# Tuning a nanobody against 2-iminobutanoate/2-iminopropanoate deaminase

This nanobody covers a patch of helices, loops and short stretches of strand on 2-iminobutanoate/2-iminopropanoate deaminase from Hyphomicrobiales. The surface is rich in charged side chains, many of them acidic, with a few hydrophobic ones between.

Target: MREVMSHKNGPVKFYSDVVKAKGTFLFLAGQVAQHADGSWAEGFEAQTELALTNLKKTLDLAGATIDDIVKVSVFMSDTRYGDIFNRIYGRVFTENKPVRTRIQCGLLAPECLIEIDVIAVVDSE

Starting nanobody: EVQLVESGGGLVQTGDSLRLSCAASGSTSGIDSSAWFRQAPGKQRELVARVFKDGKTRYADFAKVRFTISRDTAKQTVYLQMSSLRPEDTAVYYCAVDIGLTTYWGQGTQVTVSS

The two are predicted to dock like this:
């Protein structure tokens, strides 16, 4: 069971203020924009698309989907990527949106422009 | 590129059964999973049941005992068999399919359960 909550005043946002959830918690490893052969997608937009695709593949391992995500943490290399990220993100996360944190930080590979870390919750059994 | 048409909704009484159908047409070969969601007035849309391409199923807690999702691949149709219906099951029921990162939605079918 999952419930999203937001402050009533203000514009529509890319995230909910609170997600209340009950069920089996899935903690995923950080997702980066590497292909199976280890090569990197080039450029922030392509890296965001691939990181999200890798996220979906990792959710598939647990029988979960994007709809099951309750929290997203986003680590990006440059503050100027924020609007590009939101455009792609907003096509993927449309209703009952997870809570979200975004920060600029150094990433541990020189090619890596973005890493996405999520928690999902699925109903038991 | 994918069109979904729900049918089978209606007005029923507490304890009745009902089967919803969702016919998919268009570019259906890329469907990763199919699902039923519902939205009661004033409530958030919530998952009812999902069937994955490999045939595995998943149910919301409220649906585990009373509802069954199934798929007829020859007809490109996904069903939701609902039994022991209760007034709190009153909602618009939506079919959804996932293709990659995109979710496609039907228009919804109303289910109303009277006391």
């Amino acid at each position: 069971m999952r419930e999203v909550m937001s402050h009533k005043n203000g514009p529509v946002k890319f995230y909910s203020d609170v997600v209340k959830a009950k069920g089996t918690f899935l903690f995923l490893a950080g997702q980066v924009a590497q292909h199976a052969d280890g090569s990197w997608a080039e450029g922030f937009e392509a890296q965001t698309e691939l990181a999200l695709t890798n996220l979906k593949k990792t959710l598939d391992l647990a029988g979960a989907t994007i709809d099951d995500i309750v929290k997203v943490s986003v680590f990006m290399s440059d503050t100027r990527y924020g609007d590009i990220f939101n455009r792609i993100y907003g096509r993927v996360f449309t209703e009952n949106k997870p809570v979200r944190t975004r920060i600029q930080c150094g990433l541990l590979a020189p090619e890596c422009l973005i890493e996405i870390d999520v928690i999902a919750v699925v109903d038991s059994e | 590129e994918v069109q979904l048409v729900e049918s089978g909704g209606g007005l029923v009484q507490t304890g009745d059964s009902l089967r919803l159908s969702c016919a998919a047409s268009g570019s259906t070969s890329g469907i990763d999973s199919s699902a039923w969601f519902r939205q009661a007035p004033g409530k958030q849309r919530e998952l009812v049941a999902r069937v994955f391409k490999d045939g595995k199923t998943r149910y919301a807690d409220f649906a585990k005992v009373r509802f069954t999702i199934s798929r007829d691949t020859a007809k490109q149709t996904v069903y939701l068999q609902m039994s022991s219906l209760r007034p709190e099951d009153t909602a618009v029921y939506y079919c959804a399919v996932d293709i990659g990162l995109t979710t496609y939605w039907g228009q919804g079918t109303q289910v109303t359960v009277s006391s």

Every structure here, and every verdict on binding, comes from computation rather than measurement. Each candidate modifies the reference, meaning the best design so far. Numbering is sequential along each chain and follows no antibody scheme.

## F52Y + R58N + G100H

In the binder's CDR2, Phe52 rests on target Gly63 and Thr65, while Arg58 forms a salt bridge with target Asp68, hydrogen-bonds to the Gly63 backbone and touches Val122. CDR3's Gly100 grazes target Lys56.

Predicted affinity falls sharply, and no reliable pose emerges. The loss cannot be assigned to any one substitution.

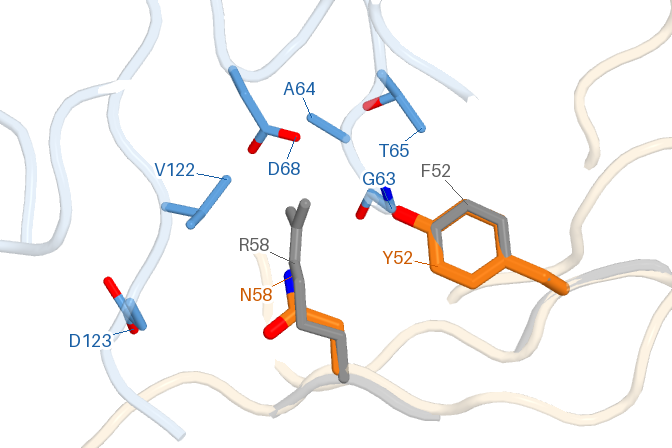
R58N and F52Y overlaid on the reference pose near target Gly63, Thr65 and Asp68, with old side chains gray, new ones orange and target residues blue. Throughout, dashed lines are the polar contacts of just the one model drawn; a bond that most other predictions lack is treated as absent in the text.

## F52I + Y59N + L101W

Alongside Phe52, this candidate changes CDR2's Tyr59, which brushes target Asp123, and CDR3's Leu101, which nestles against target Leu52, Lys56 and Val92.

Predicted binding is far weaker, with the nanobody's placement uncertain. Reshaping either packing contact could be responsible.

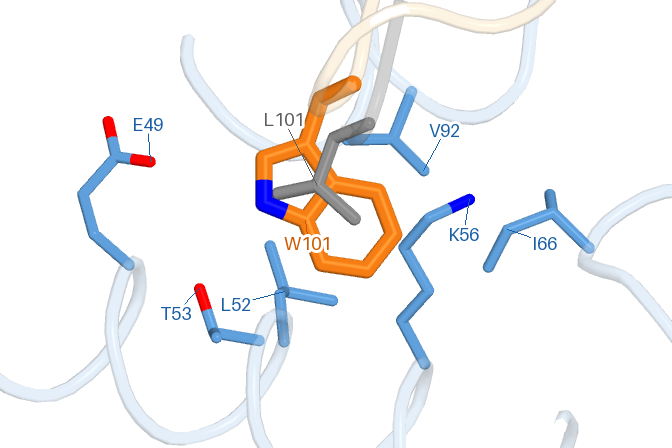
L101W beside target Leu52, Lys56 and Val92.

## L101D

Now only binder Leu101 changes, at its contact with the target's helical Leu52, Lys56 and Val92.

Predicted affinity drops steeply, leaving no dependable pose. Aspartate is roughly leucine's shape, but burying its charge against hydrophobic side chains is probably costly.

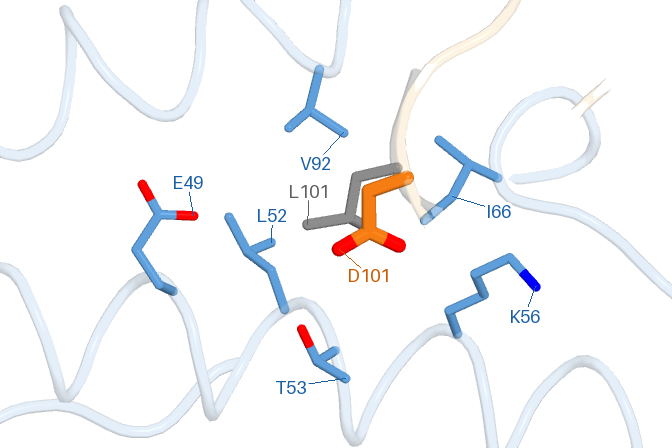
L101D on the reference pose, near target Leu52, Lys56 and Val92.

## R50N

CDR2's Arg50, which lies against Thr65 in a target loop, becomes asparagine.

The result is much weaker predicted binding and an unresolved pose. A short, neutral side chain may lose both the packing and the attraction to nearby target Asp67.

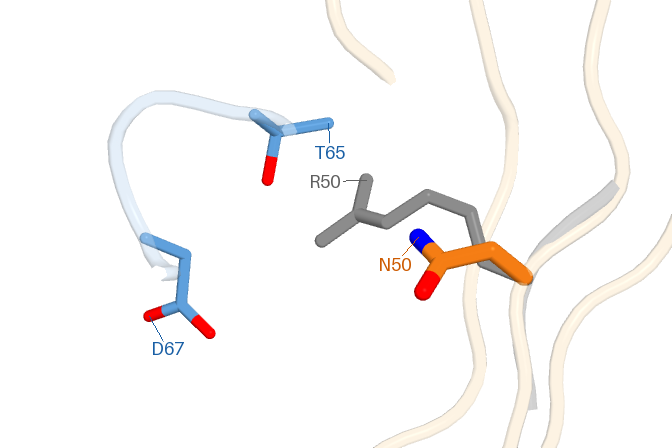
R50N on the reference pose, near target Thr65 and Asp67.

## R58I

Isoleucine replaces binder Arg58, the partner of target Gly63, Asp68 and Val122.

Predicted affinity falls a long way, and the complex cannot be placed with confidence. Isoleucine's side chain offers neither a salt bridge nor a hydrogen bond, which likely explains the loss.

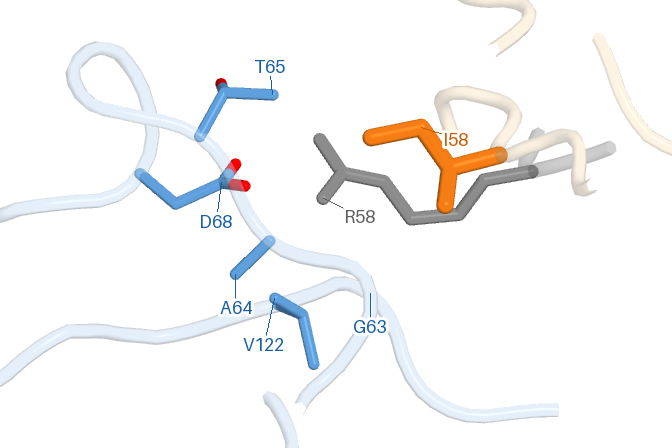
R58I near target Gly63, Asp68 and Val122.

## R50K + F52Y + Y59W

These CDR2 substitutions keep each residue's chemical class. Arg50 and Phe52 share target Thr65, and Tyr59 skims target Asp123.

Predicted binding is far weaker, with no clear pose. Chemical resemblance apparently falls short at one or more of these positions.

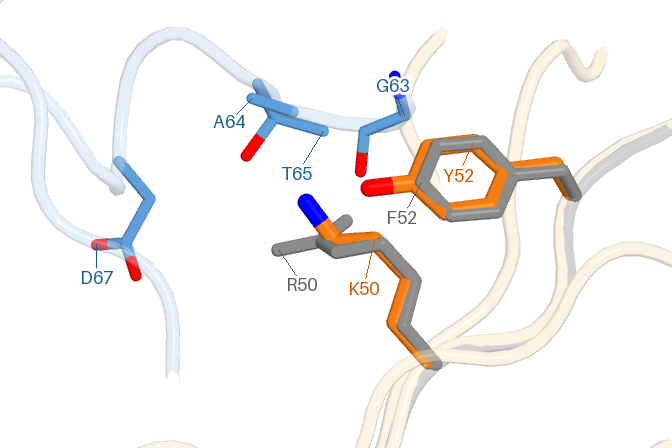
F52Y and R50K on the reference pose, near target Gly63, Thr65 and Asp67.

## F52R

Binder Phe52 trades its ring, seated on target Gly63 and Thr65, for arginine.

Predicted affinity falls. Arg52 bonds to both the side chain and backbone of target Asp60, while binder Arg50 pairs with target Asp67 and binder Gly100 hydrogen-bonds to target Lys56. However, binder Phe37, Arg58 and Leu101 lose contacts with target Asp67, Gly63 and Lys56, respectively. The new polar bonds seem to compensate only partly.

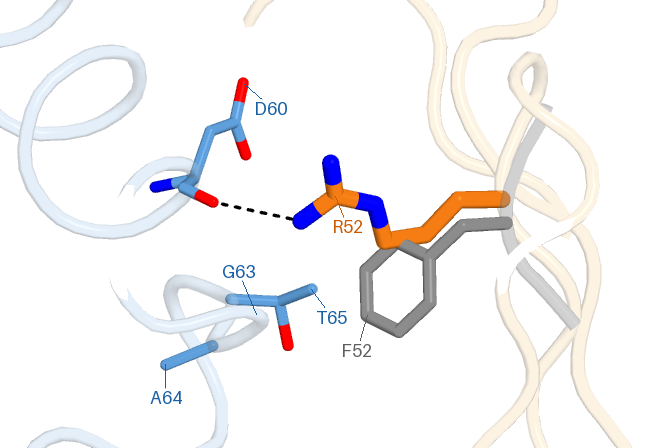
F52R near target Asp60, Gly63 and Thr65.

## F52S

Serine takes the place of binder Phe52 over target Gly63 and Thr65.

Predicted binding weakens greatly, and no trustworthy pose remains. Glycine leaves backbone exposed for a flat ring to cover, and serine is probably too small for that job.

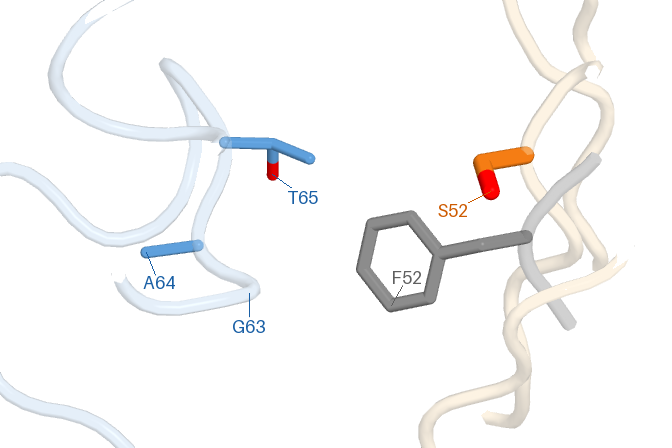
F52S near target Gly63, Ala64 and Thr65.

## Y59S

Binder Tyr59, in marginal contact with target Asp123, shrinks to serine.

Predicted affinity is essentially unchanged, so the starting design remains the reference. Ser59 makes a backbone hydrogen bond to target Glu125, and the ring appears dispensable.

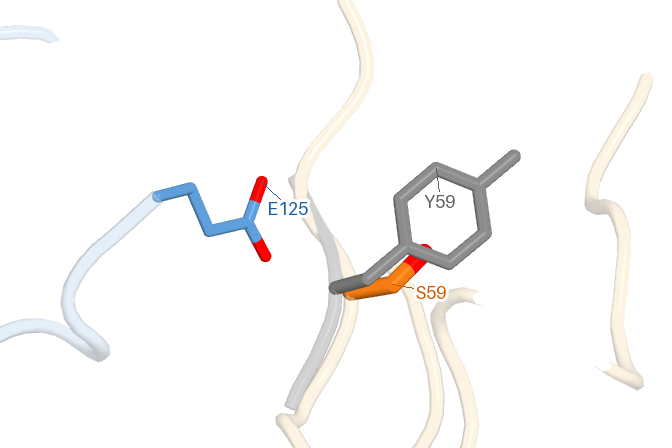
Y59S beside target Glu125.

## D32Q + R50L + F52Y

CDR1's Asp32 forms a salt bridge with target Lys56. It changes here with binder Arg50 and Phe52, which both touch target Thr65.

Predicted affinity plunges, and the pose is uncertain. Removing two charges and adding a ring hydroxyl could each contribute.

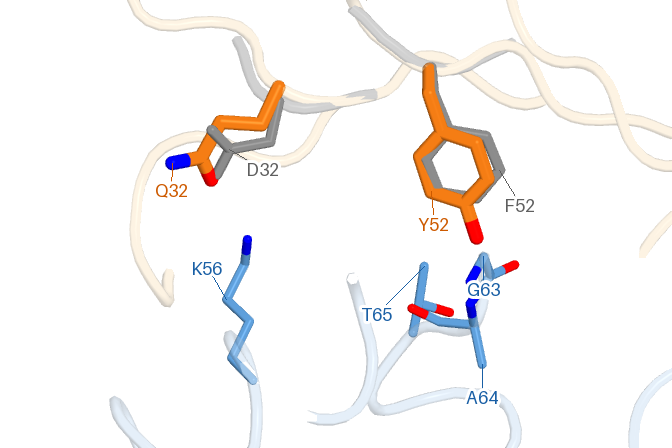
F52Y and D32Q on the reference pose, near target Lys56, Gly63 and Thr65.

## D32S + R50K + Y59T

This candidate alters binder Asp32, Arg50 and Tyr59, which meet target Lys56, Thr65 and, faintly, Asp123.

Predicted binding is much weaker, without a settled pose. Since position 59 tolerates serine, the other two substitutions are the likelier causes.

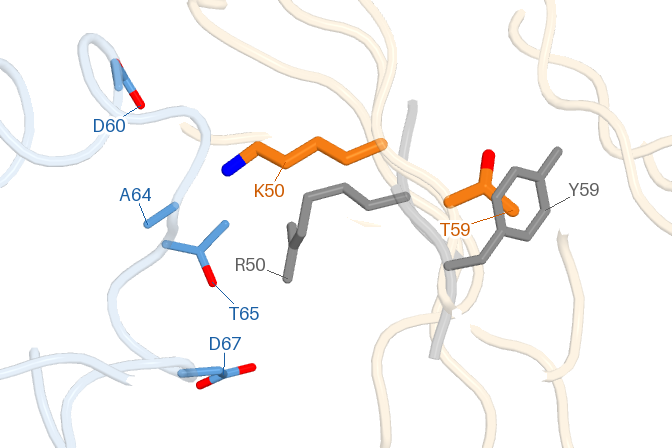
R50K and Y59T with target Asp60, Thr65 and Asp67.

## F52N

Asparagine replaces binder Phe52 against target Gly63 and Thr65.

A large fall in predicted affinity follows, with no credible pose. Like serine, a small amide probably cannot replace the ring's broad contact.

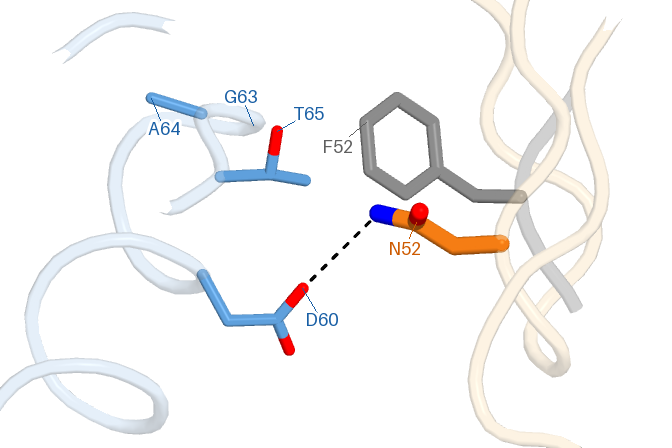
F52N near target Asp60, Gly63 and Thr65.

## R50Y

Binder Arg50, resting on target Thr65, becomes tyrosine.

Predicted binding is far weaker and the arrangement unclear. Together with R50N, this suggests that bulk or polarity cannot stand in for a long, flexible, positive side chain.

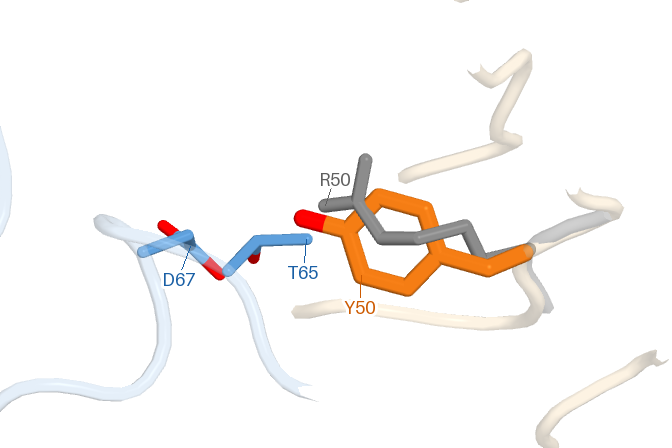
R50Y on the reference pose, near target Thr65 and Asp67.

## K56R

The binder's own Lys56, in CDR2, has no lasting target contact. It becomes arginine.

Predicted affinity rises, and this candidate becomes the reference. Arg56 forms a salt bridge with target Asp60 and hydrogen-bonds to its backbone. Target Lys56 gains a bond to the binder's Gly100 backbone and loses its packing with binder Leu101. Arginine's longer reach and forked tip likely secure Asp60 without sacrificing the ring that F52R removes.

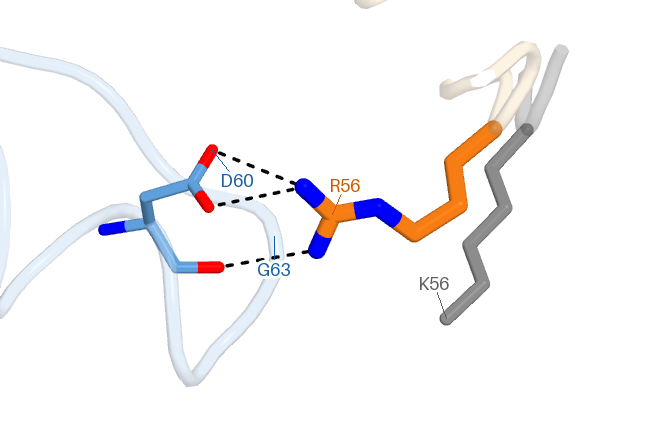
K56R near target Asp60 and Gly63.

## D32F

In the new reference, binder Asp32 both touches target Lys56 and pairs with its charge. Phenylalanine replaces it.

Predicted affinity falls heavily. Phe32 still lies against the lysine, but the salt bridge is gone. Although binder Arg50 gains bonds to target Thr65 and Asp67, the lost charge pair appears to matter more.

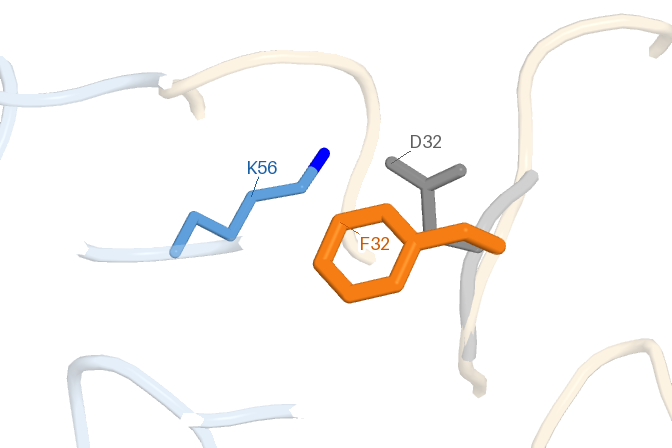
D32F beside target Lys56.

## F52I + R56G + G100A

In the reference, binder Phe52 covers target Gly63 and Ala64, binder Arg56 holds target Asp60, and the binder's Gly100 backbone bonds to target Lys56.

Predicted binding weakens drastically, with no convincing pose. Glycine cannot keep the Asp60 salt bridge and isoleucine lacks a ring, though their separate effects are unknown.

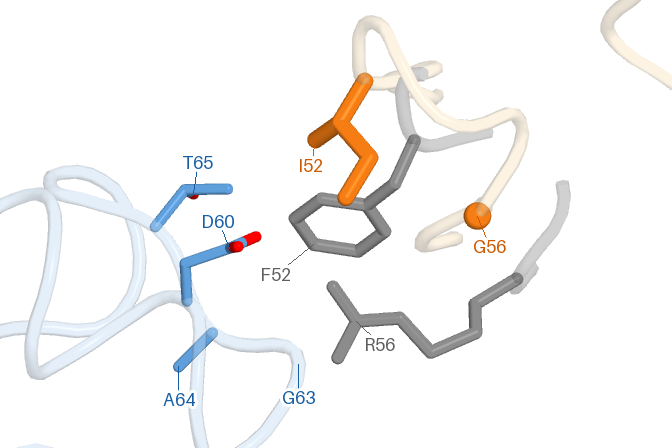
F52I and R56G near target Asp60, Gly63 and Thr65.

## S33T + I99V + T103K

CDR1's Ser33 and CDR3's Thr103 make no consistent target contact, while binder Ile99 just reaches target Lys56.

Predicted binding is stronger, and all three substitutions join K56R in the reference. Thr33 grazes target Thr65, and Val99 still skims the lysine. Binder Lys103 and Arg50 both form salt bridges with target Asp67, which loses contact with binder Phe37 and now sits near the like-charged binder Asp98. The new bridges plausibly drive the gain, but T103K is not tested alone.

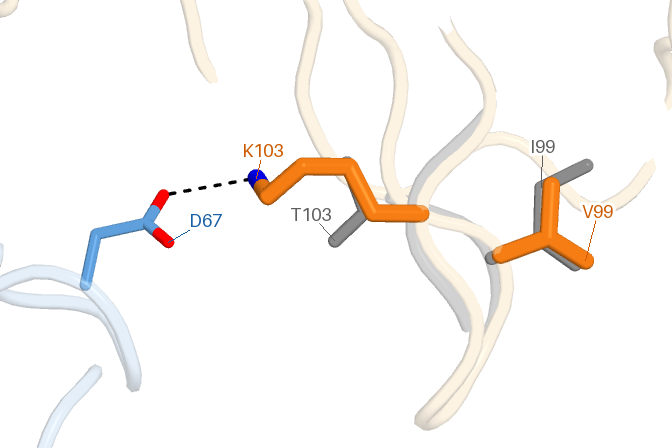
I99V and T103K with target Asp67.

## G100V + L101I + K103V

In CDR3, the Gly100 backbone bonds to target Lys56, Leu101 sits on target Leu52 and Val92, and Lys103 pairs with target Asp67.

Predicted affinity falls sharply. Val100 keeps the backbone bond, Ile101 keeps the packing and adds target Glu49, and Val103 bonds backbone to backbone with target Arg91. Other contacts appear, including a salt bridge from binder Asp98 to target Lys56. These gains may be outweighed by the missing Lys103 bridge and by reduced contacts at binder Asp32, Phe52 and Arg56.

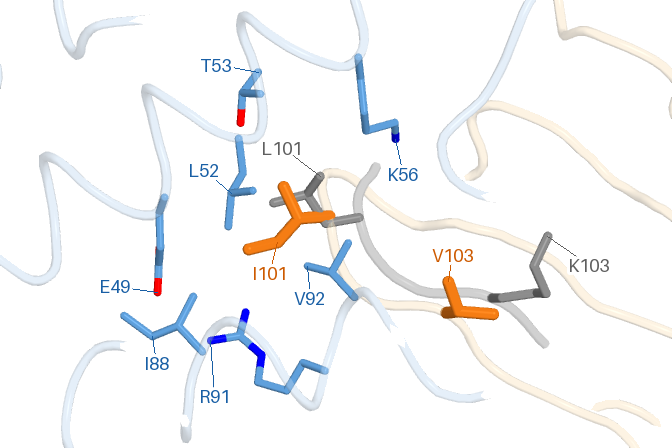
L101I and K103V near target Glu49, Leu52, Arg91 and Val92.

## K53R

CDR2's Lys53, which has no stable partner on the target, becomes arginine.

Predicted affinity holds about level, and the reference stays. Arg53 finds no partner either, suggesting that this exchange helps only when one is within reach.

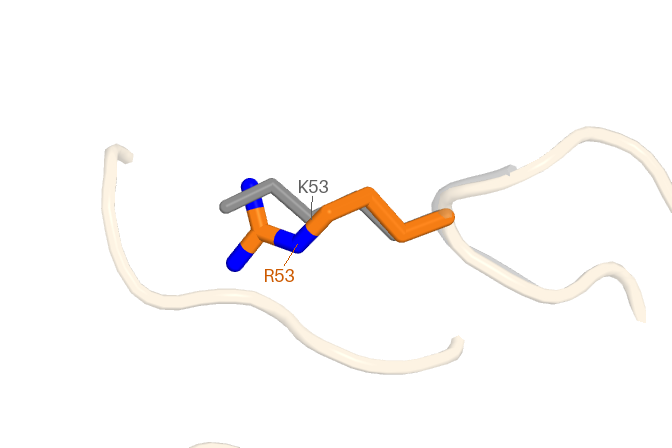
K53R, with no target residue close enough to draw.

## The final design: S33T + K56R + I99V + T103K

The best design carries these four substitutions. Its modelled interface is confident, and its predicted binding is far stronger than the starting nanobody's.

Final nanobody: EVQLVESGGGLVQTGDSLRLSCAASGSTSGIDTSAWFRQAPGKQRELVARVFKDGRTRYADFAKVRFTISRDTAKQTVYLQMSSLRPEDTAVYYCAVDVGLTKYWGQGTQVTVSS

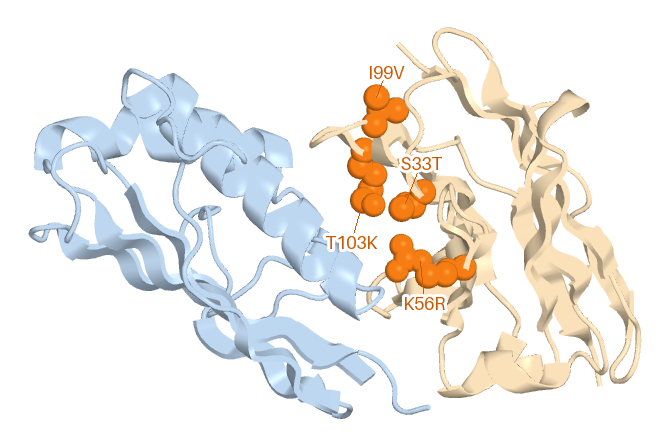
The final complex, with the target pale blue, the binder pale orange and side chains that differ from the start as orange spheres.

## What this target wants from a binder

The predictions favor long, positive binder side chains facing the target's aspartates: Arg56 at Asp60, Arg58 at Asp68, and Arg50, probably helped by Lys103, at Asp67. Target Lys56 is best met by a negative charge at binder position 32.

For packing, they favor binder Phe52 over target Gly63 and Thr65, and hydrophobic binder Leu101 against target Leu52 and Val92. Framework residues Gln44, Arg45, Asp61 and Lys64 also touch the target, though their importance is untested.

Binder positions 53 and 59 each tolerate a substitution without predicted gain. The changes to avoid, by these predictions, are removing paired charges, replacing the Phe52 ring and putting an acid at position 101.